# An antibody Fv against a Thermococcus HPr domain-containing protein

The starting design is an antibody Fv that lies across the helices of its target, an HPr domain-containing protein from Thermococcus, with its light chain reaching the N-terminal strand. All structures here are computed, and every effect on binding is a prediction, not a measurement.

Starting design: VH: EVQLVESGGGLVQPGGSLRLSCAASGFTSSFYANHWVRQSPGKGLEWVARIFGYAGTTRYADSVKGRFTISADTSKNTAYLQMNSLRAEDTAIYYCSRTDLKEKPPREYWGQGTLVTVSS VL: DIQMTQSPILLSASVGDRVTITCRASQDVDYLLAWYQQRTNGSPRLLIYSASKLESGVPSRFSGSRSGTDFTLTISSLQPEDEADYYCQQRFELPRTFGAGTKVEIK

Target: MKIRKKVVVKNPEGLHARPASELVKALLGVSSEVYIVYKGMKANAKSILNILSLGVDPGAEVEVIVSGEDAEKVIEIVEGILDGEAKK

Predicted structure:
């Protein structure tokens, strides 16, 4: 199953070092393929170096592409990371 | 065995406040989504709010934004819905729903619901 | 918000019948569509997620399918315990929105 969805990055740090690291950690053990597309560049979301090369700032719109059996749940994980800092 | 138990419902006057609890026993994952969904005769099933357990990020339905606050206490394995400035249209059975986002196979859990009645 | 139009509102059938319930989304929701069962005085129970995937513990007589923005829940051989209300829900965006429901009665 393949899901393709446009997502606005609401995380106040965008997709820089800390959110990028959290995304890679959140995807550990996930068998689905996960890509983020930004300004025509496609990054493997399981590679911190690939994510960082995109240069995604807060408020940017990215496309998230998930391919695999668990695609629905994996996209929820990605959106959770991109949604920003917790309000307690 | 995972169980969700809602509590804190009751009768309250318009403008009042209630705090709902959703105690999750047997749940061990930090990668979860916790939703509140309410059900009323007039509007049927209606999504209310979500907290993403790992990052703590929250989202709300427009009808409750600014009045309701969803939160989670990891030490108690419990999620909450603080409901302020209650209105008659908030009268409903409130269900807690939780999904383990990394469980294989994926599982979605629901509680029994707790009734909130807002009436003068 | 995405509106989910569900039909029929009421369905009366006999034990052993094949039952079909439909749900139409007002815009594309990809495969992010769920079906719920709710028995009288019960809470919602997830049957189908991702349009066609069976939740753990759900009998195989339940199935789901998609054609564009039209979604179908099928019960291949209706059982007495299947008497309930059924709801579709889109999970493509927040707010997640539900259909108005279909009551399935055993006649």
């Amino acid at each position: 199953m393949k899901i393709r969805k446009k997502v606005v990055v609401k995380n106040p740090e965008g997709l820089h070092a800390r959110p990028a690291s959290e995304l890679v950690k959140a995807l550990l053990g996930v068998s689905s393929e996960v890509y983020i597309v930004y300004k025509g560049m496609k990054a493997n979301a399981k590679s911190i170096l690939n994510i960082l090369s995109l240069g995604v700032d807060p408020g940017a719109e990215v496309e998230v592409i998930v391919s695999g059996e668990d695609a629905e749940k994996v996209i929820e994980i990605v959106e959770g990371i991109l949604d920003g800092e917790a309000k307690k | 065995e995972v169980q969700l138990v809602e509590s804190g419902g009751g009768l309250v006057q318009p403008g009042g406040s209630l705090r709902l609890s959703c105690a999750a026993s047997g749940f061990t994952s930090s990668f979860y989504a916790n939703h509140w969904v309410r059900q009323s005769p007039g509007k049927g099933l209606e999504w209310v709010a979500r907290i993403f357990g790992y990052a703590g990020t929250t989202r709300y339905a427009d009808s409750v934004k600014g009045r309701f606050t969803i939160s989670a206490d990891t030490s108690k394995n419990t999620a909450y819905l603080q409901m302020n400035s209650l209105r008659a249209e908030d009268t409903a059975i409130y269900y807690c729903s939780r999904t383990d986002l990394k469980e294989k196979p994926p599982r979605e859990y629901w509680g029994q619901g707790t009734l909130v009645t807002v009436s003068s | 918000d995405i509106q989910m139009t569900q039909s029929p509102i009421l369905l009366s059938a006999s034990v052993g019948d094949r039952v079909t319930i439909t749900c139409r989304a007002s815009q594309d929701v990809d495969y992010l569509l769920a079906w719920y069962q709710q028995r009288t005085n019960g809470s919602p129970r997830l049957l189908i997620y991702s349009a066609s995937k069976l939740e753990s513990g759900v009998p195989s007589r339940f199935s789901g399918s998609r054609s564009g923005t039209d979604f179908t829940l099928t019960i291949s051989s209706l059982q007495p315990e299947d008497e309930a209300d059924y709801y579709c829900q889109q999970r493509f965006e927040l707010p997640r929105t539900f259909g108005a429901g279909t009551k399935v009665e055993i006649k």

Numbering is sequential along each chain. Heavy-chain Phe52, Tyr54 and Leu101 cover a helical patch around target Ile77, Gly80 and Ile81. Salt bridges surround it: heavy-chain Arg50 and Arg59 meet target Asp83, while light-chain Lys53, Arg91 and Arg96 pair with target Glu69, Glu72 and Glu76, respectively.

## The helical face and its borders

The first candidate combines heavy-chain Leu101→Tyr with light-chain Leu32→Tyr, Tyr49→Leu and Arg91→His. Heavy-chain Leu101 rests on target Lys73, Glu76 and Ile77, and the light-chain residues gather around target Glu72. The prediction is a far worse binder. No reliable pose emerges, and no single swap can be blamed.

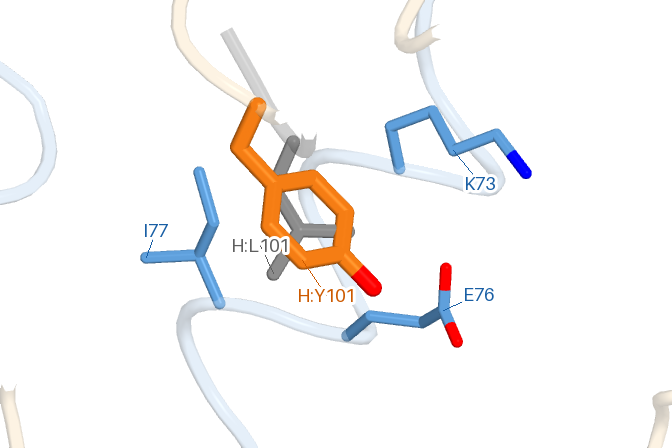
Heavy-chain Leu101→Tyr is laid onto the earlier pose near target Lys73, Glu76 and Ile77, with the old side chain gray, the new orange and target residues blue. Only one of the repeated predictions is pictured each time, with dashes for its possible hydrogen bonds; the discussion ignores those that don't recur across predictions.

Heavy-chain Thr57→Asp replaces a residue that hydrogen-bonds to the backbone of target Gly80 and touches Asp83 and Gly84. This variant is predicted to bind far worse. Its placement is uncertain, but repulsion from target Asp83 is a plausible cause.

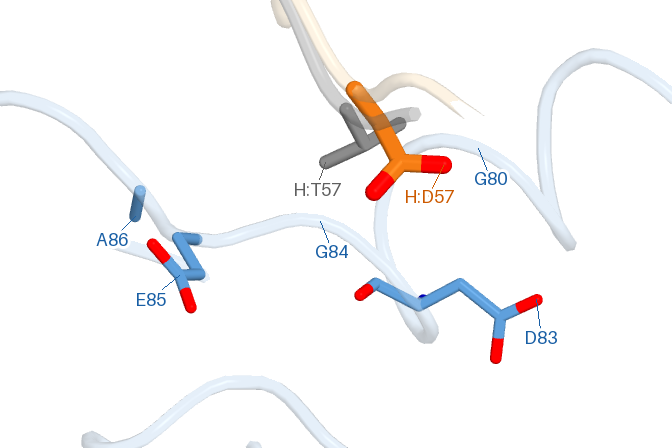
Heavy-chain Thr57→Asp is shown with target Gly80, Asp83 and Gly84.

Heavy-chain Arg50→Ser, Tyr54→Thr and Thr57→Lys, with light-chain Arg91→Gly, alter residues that contact target Asp83, Ile81, Gly80 and Glu72, respectively. Predicted binding is severely impaired. The complex has no convincing arrangement, perhaps because salt bridges and aromatic packing are removed together.

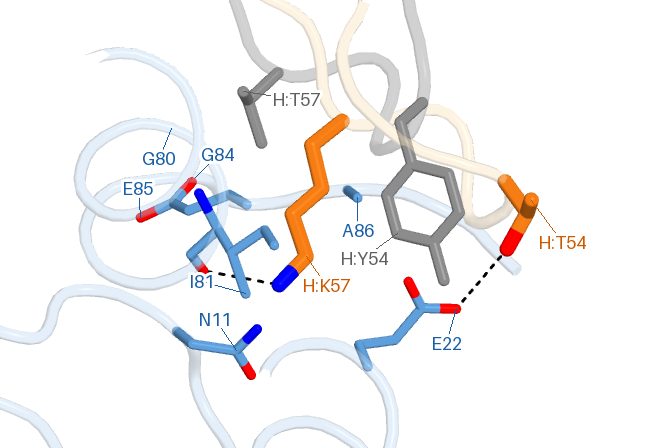
Heavy-chain Thr57→Lys and Tyr54→Thr appear with target Glu22, Gly80 and Ile81.

Next, heavy-chain Gly56→Ile and Lys102→Glu accompany light-chain Tyr31→His and Arg91→Asn. The lysine hydrogen-bonds to the backbone of target Ala26 and Leu28, while the others lie by target Lys87, Met1 and Glu72. The Fv is now expected to bind far less readily. It finds no dependable pose; glutamate cannot donate the lysine's hydrogen bonds, though that swap is not isolated.

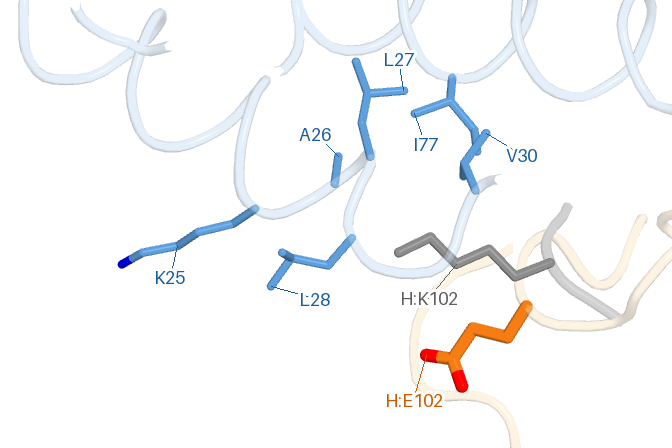
Heavy-chain Lys102→Glu is laid onto the earlier pose near target Ala26, Leu28 and Ile77.

Light-chain Ser50→Gly changes a residue that touches target Met1 and hydrogen-bonds to Glu72 through both backbone and side chain. The computed result is a far worse binder. No pose is well defined, and the missing hydroxyl or a looser loop may be responsible.

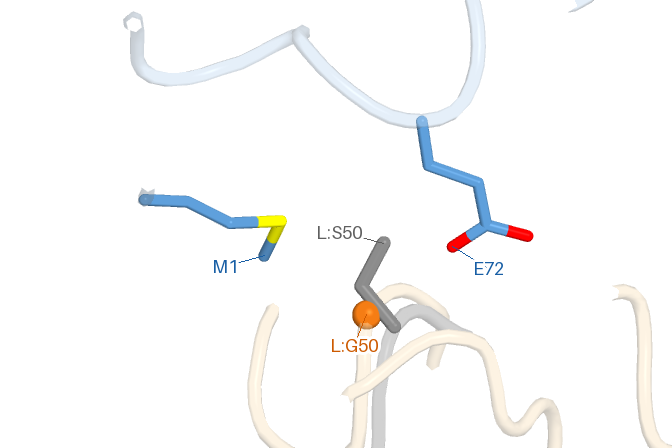
Light-chain Ser50→Gly is shown with target Met1 and Glu72.

Another candidate joins heavy-chain Phe52→Leu, Gly56→Leu and Leu101→Arg to light-chain Leu32→Ile. Heavy-chain Phe52 and Leu101 flank target Ile77, the glycine grazes target Lys87, and the light-chain leucine touches target Ile3 and Glu72. This variant is predicted to bind worse. Heavy-chain Leu52 shifts to target Glu76 and Gly80, the new arginine reaches the backbone of target Leu28, and heavy-chain Arg50 loses its salt bridge. Disturbed central packing is a likely explanation.

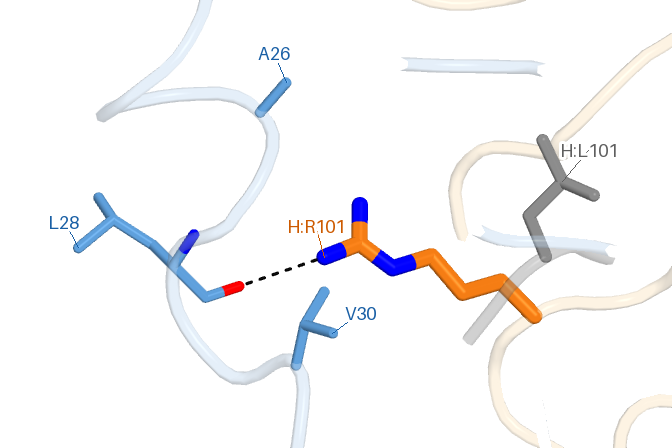
Heavy-chain Leu101→Arg appears with target Ala26, Leu28 and Val30, the old binder laid onto the new pose.

## The light-chain loops and the helix centre

Light-chain Tyr31→Trp, Leu32→Tyr, Glu93→Asp and Arg96→Lys replace residues beside target Met1, Ile3, Lys5 and Glu76, respectively. Modelled binding is greatly impaired. Larger rings may crowd the strand, but without a trustworthy pose the cause stays open.

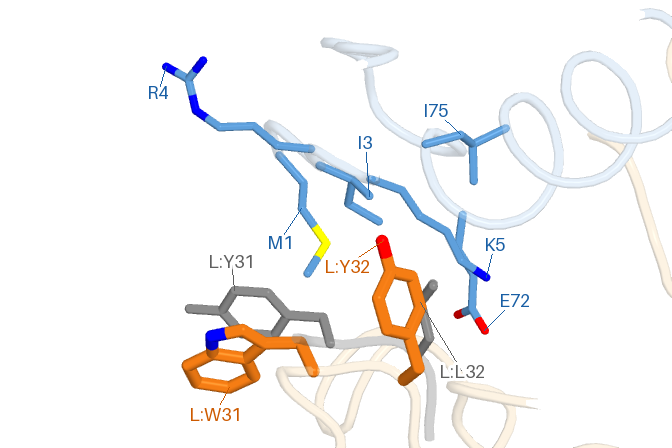
Light-chain Leu32→Tyr and Tyr31→Trp are shown with target Met1, Ile3 and Glu72.

Light-chain Leu94→Phe, still on the starting design, enlarges a residue with no consistent target contact. The Fv is now predicted to bind more readily, and this becomes the best design so far. The ring lies against target Glu79, and light-chain Arg96 moves its salt bridge from target Glu76 to Glu79, nearing Lys5. Phenylalanine apparently reaches surface that leucine cannot.

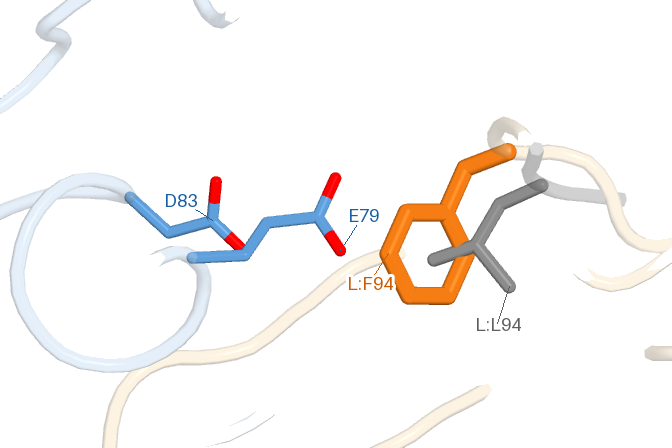
Light-chain Leu94→Phe appears with target Glu79 and Asp83.

On that background, light-chain Arg91→Ser replaces a residue paired with target Glu72 and close to the like charge of Lys73. The prediction is a far worse binder. Serine hydrogen-bonds to target Glu72 and, through its backbone, to Lys5, but seemingly cannot make up for arginine's length or charge.

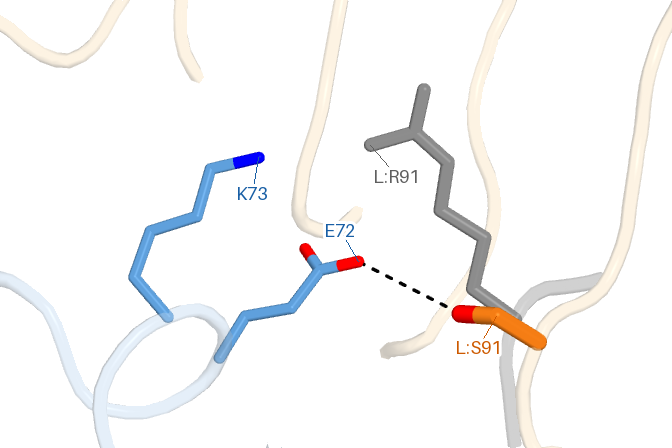
Light-chain Arg91→Ser is shown with target Glu72 and Lys73.

Heavy-chain Leu101→Ile reshapes the side chain lying across target Lys73, Glu76 and Ile77. This variant is expected to bind far worse. Isoleucine keeps only target Ile77, and heavy-chain Tyr54 loses target Glu22 and Ile81, although new contacts form elsewhere. Branching nearer the backbone appears to change how the Fv sits.

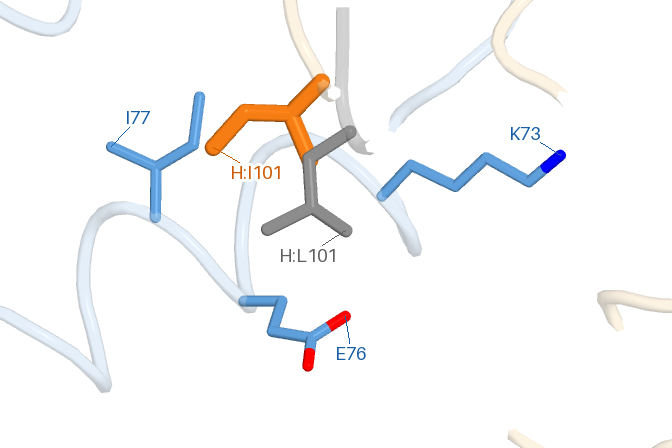
Heavy-chain Leu101→Ile appears with target Lys73, Glu76 and Ile77.

Light-chain Arg91→Lys again changes the partner of target Glu72. Predicted binding is roughly preserved, and the swap is not retained. Lysine remains near target Lys73 but lacks the salt bridge. Taken with serine, this suggests that a long, positive side chain matters more than that particular bridge.

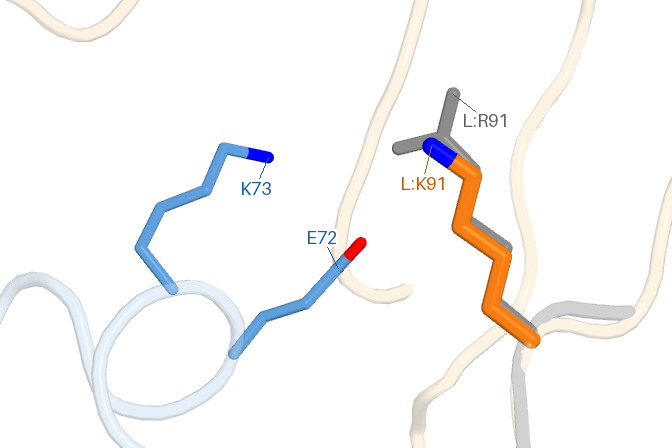
Light-chain Arg91→Lys is shown with target Glu72 and Lys73.

## The N-terminal strand

Light-chain Asp30→Gln alters a residue that touches target Ile3 and hydrogen-bonds to the backbone of Arg4. The Fv is now expected to bind more readily, and the swap joins the best design so far. Glutamine keeps the hydrogen bond and also lies against target Arg4, though light-chain Arg96 loses its bridge to target Glu79 in this model. The extra reach may explain the gain.

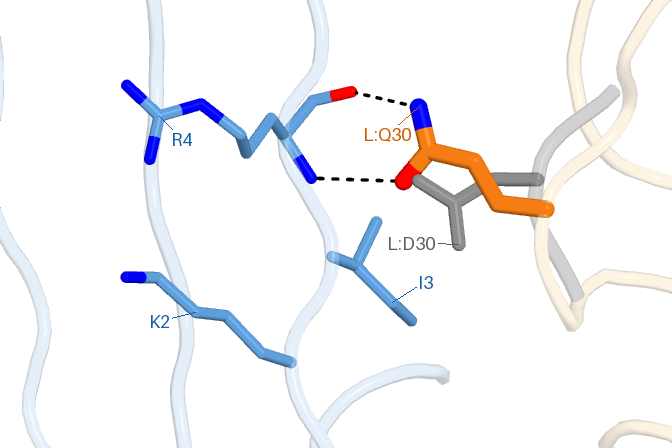
Light-chain Asp30→Gln appears with target Lys2, Ile3 and Arg4.

Light-chain Glu93→Arg reverses a charge that only grazes target Lys5. The computed result is essentially no change in binding, so glutamate stays. The arginine is equally peripheral, which likely explains the tolerance, while light-chain Arg96 pairs again with target Glu76.

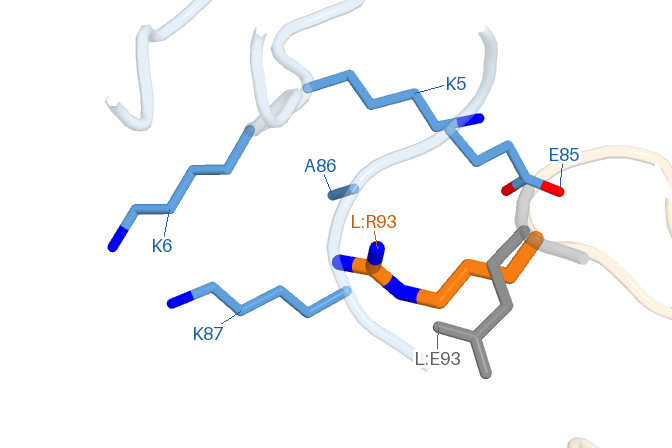
Light-chain Glu93→Arg is shown with target Lys5, Lys6 and Glu85.

## The heavy-chain rim

Heavy-chain Phe31→Tyr adds a hydroxyl to the ring resting on target Ala26. This variant is predicted to bind about equally and is set aside. The ring keeps its contact, suggesting the hydroxyl adds little, while heavy-chain Tyr54 slips off target Ile81.

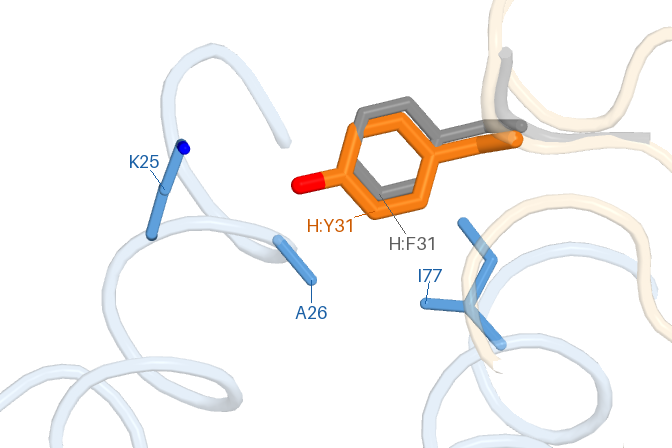
Heavy-chain Phe31→Tyr appears with target Lys25, Ala26 and Ile77.

Heavy-chain Gly56→Arg adds a side chain where there is no lasting target contact. Modelled binding is about preserved, and the best design so far stands. Arginine finds no stable partner either, presumably remaining in solvent.

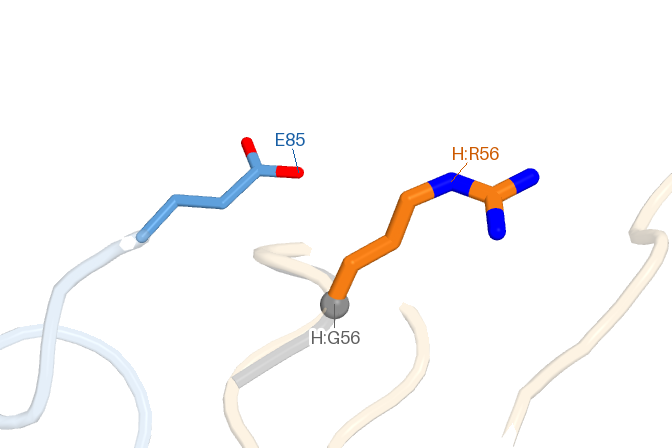
Heavy-chain Gly56→Arg is shown with target Glu85.

Heavy-chain Gly56→Arg returns alongside heavy-chain Asp100→Pro and Pro106→Tyr and light-chain Glu55→Tyr. Of the old residues, only the proline consistently touches the target, at Lys73. The Fv is now predicted to bind more readily, and all four swaps are kept. Heavy-chain Tyr106 rests on target Lys73, which heavy-chain Pro100 brushes; the new arginine grazes target Lys87, and light-chain Tyr55 makes no regular contact.

Target Lys73 also gains a hydrogen bond to the backbone of heavy-chain Glu103 and parts from heavy-chain Thr99 and light-chain Arg91. Heavy-chain Ala33 and Arg50 engage target Glu76. A better setting for target Lys73 may underlie the gain, but no single swap can be credited.

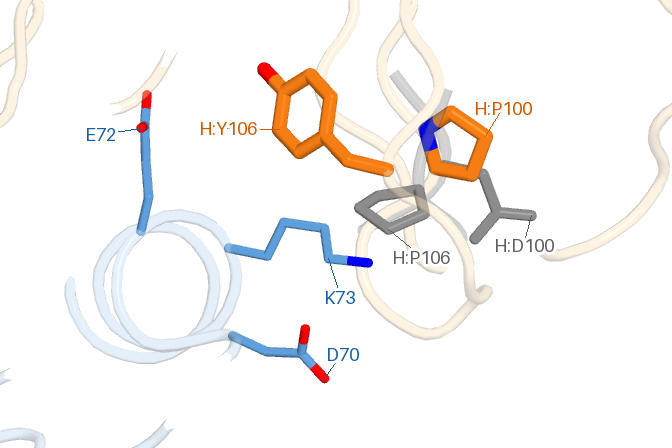
Heavy-chain Pro106→Tyr and Asp100→Pro appear with target Asp70, Glu72 and Lys73.

## The whole interface

The best design overall carries heavy-chain Gly56→Arg, Asp100→Pro and Pro106→Tyr with light-chain Asp30→Gln, Glu55→Tyr and Leu94→Phe. Its interface is confidently modelled, and it is predicted to bind far better than the start.

Final design: VH: EVQLVESGGGLVQPGGSLRLSCAASGFTSSFYANHWVRQSPGKGLEWVARIFGYARTTRYADSVKGRFTISADTSKNTAYLQMNSLRAEDTAIYYCSRTPLKEKPYREYWGQGTLVTVSS VL: DIQMTQSPILLSASVGDRVTITCRASQDVQYLLAWYQQRTNGSPRLLIYSASKLYSGVPSRFSGSRSGTDFTLTISSLQPEDEADYYCQQRFEFPRTFGAGTKVEIK

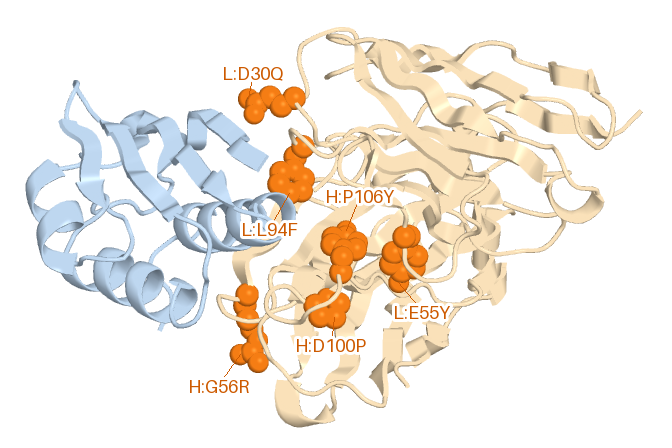
The final complex shows the target in pale blue, the binder in pale orange and side chains that differ from the start as orange spheres.

The predictions favor a closely fitted hydrophobic centre over target Ile77 and Ile81, built from heavy-chain Phe52, Tyr54 and Leu101. The surrounding acidic residues suit long, positive side chains: heavy-chain Arg50 and Arg59, light-chain Arg96, and arginine or lysine at light-chain 91. Small hydroxyl residues suit heavy-chain 57 and light-chain 50. Predicted gains come at the edges, from phenylalanine at light-chain 94, glutamine at light-chain 30 and the combined swaps that reshape contacts around target Lys73.

The models argue against an acid at heavy-chain 57, glycine at light-chain 50, a short neutral residue at light-chain 91, and even isoleucine at heavy-chain 101. Arginine added alone at the periphery, without a partner, brings no predicted benefit.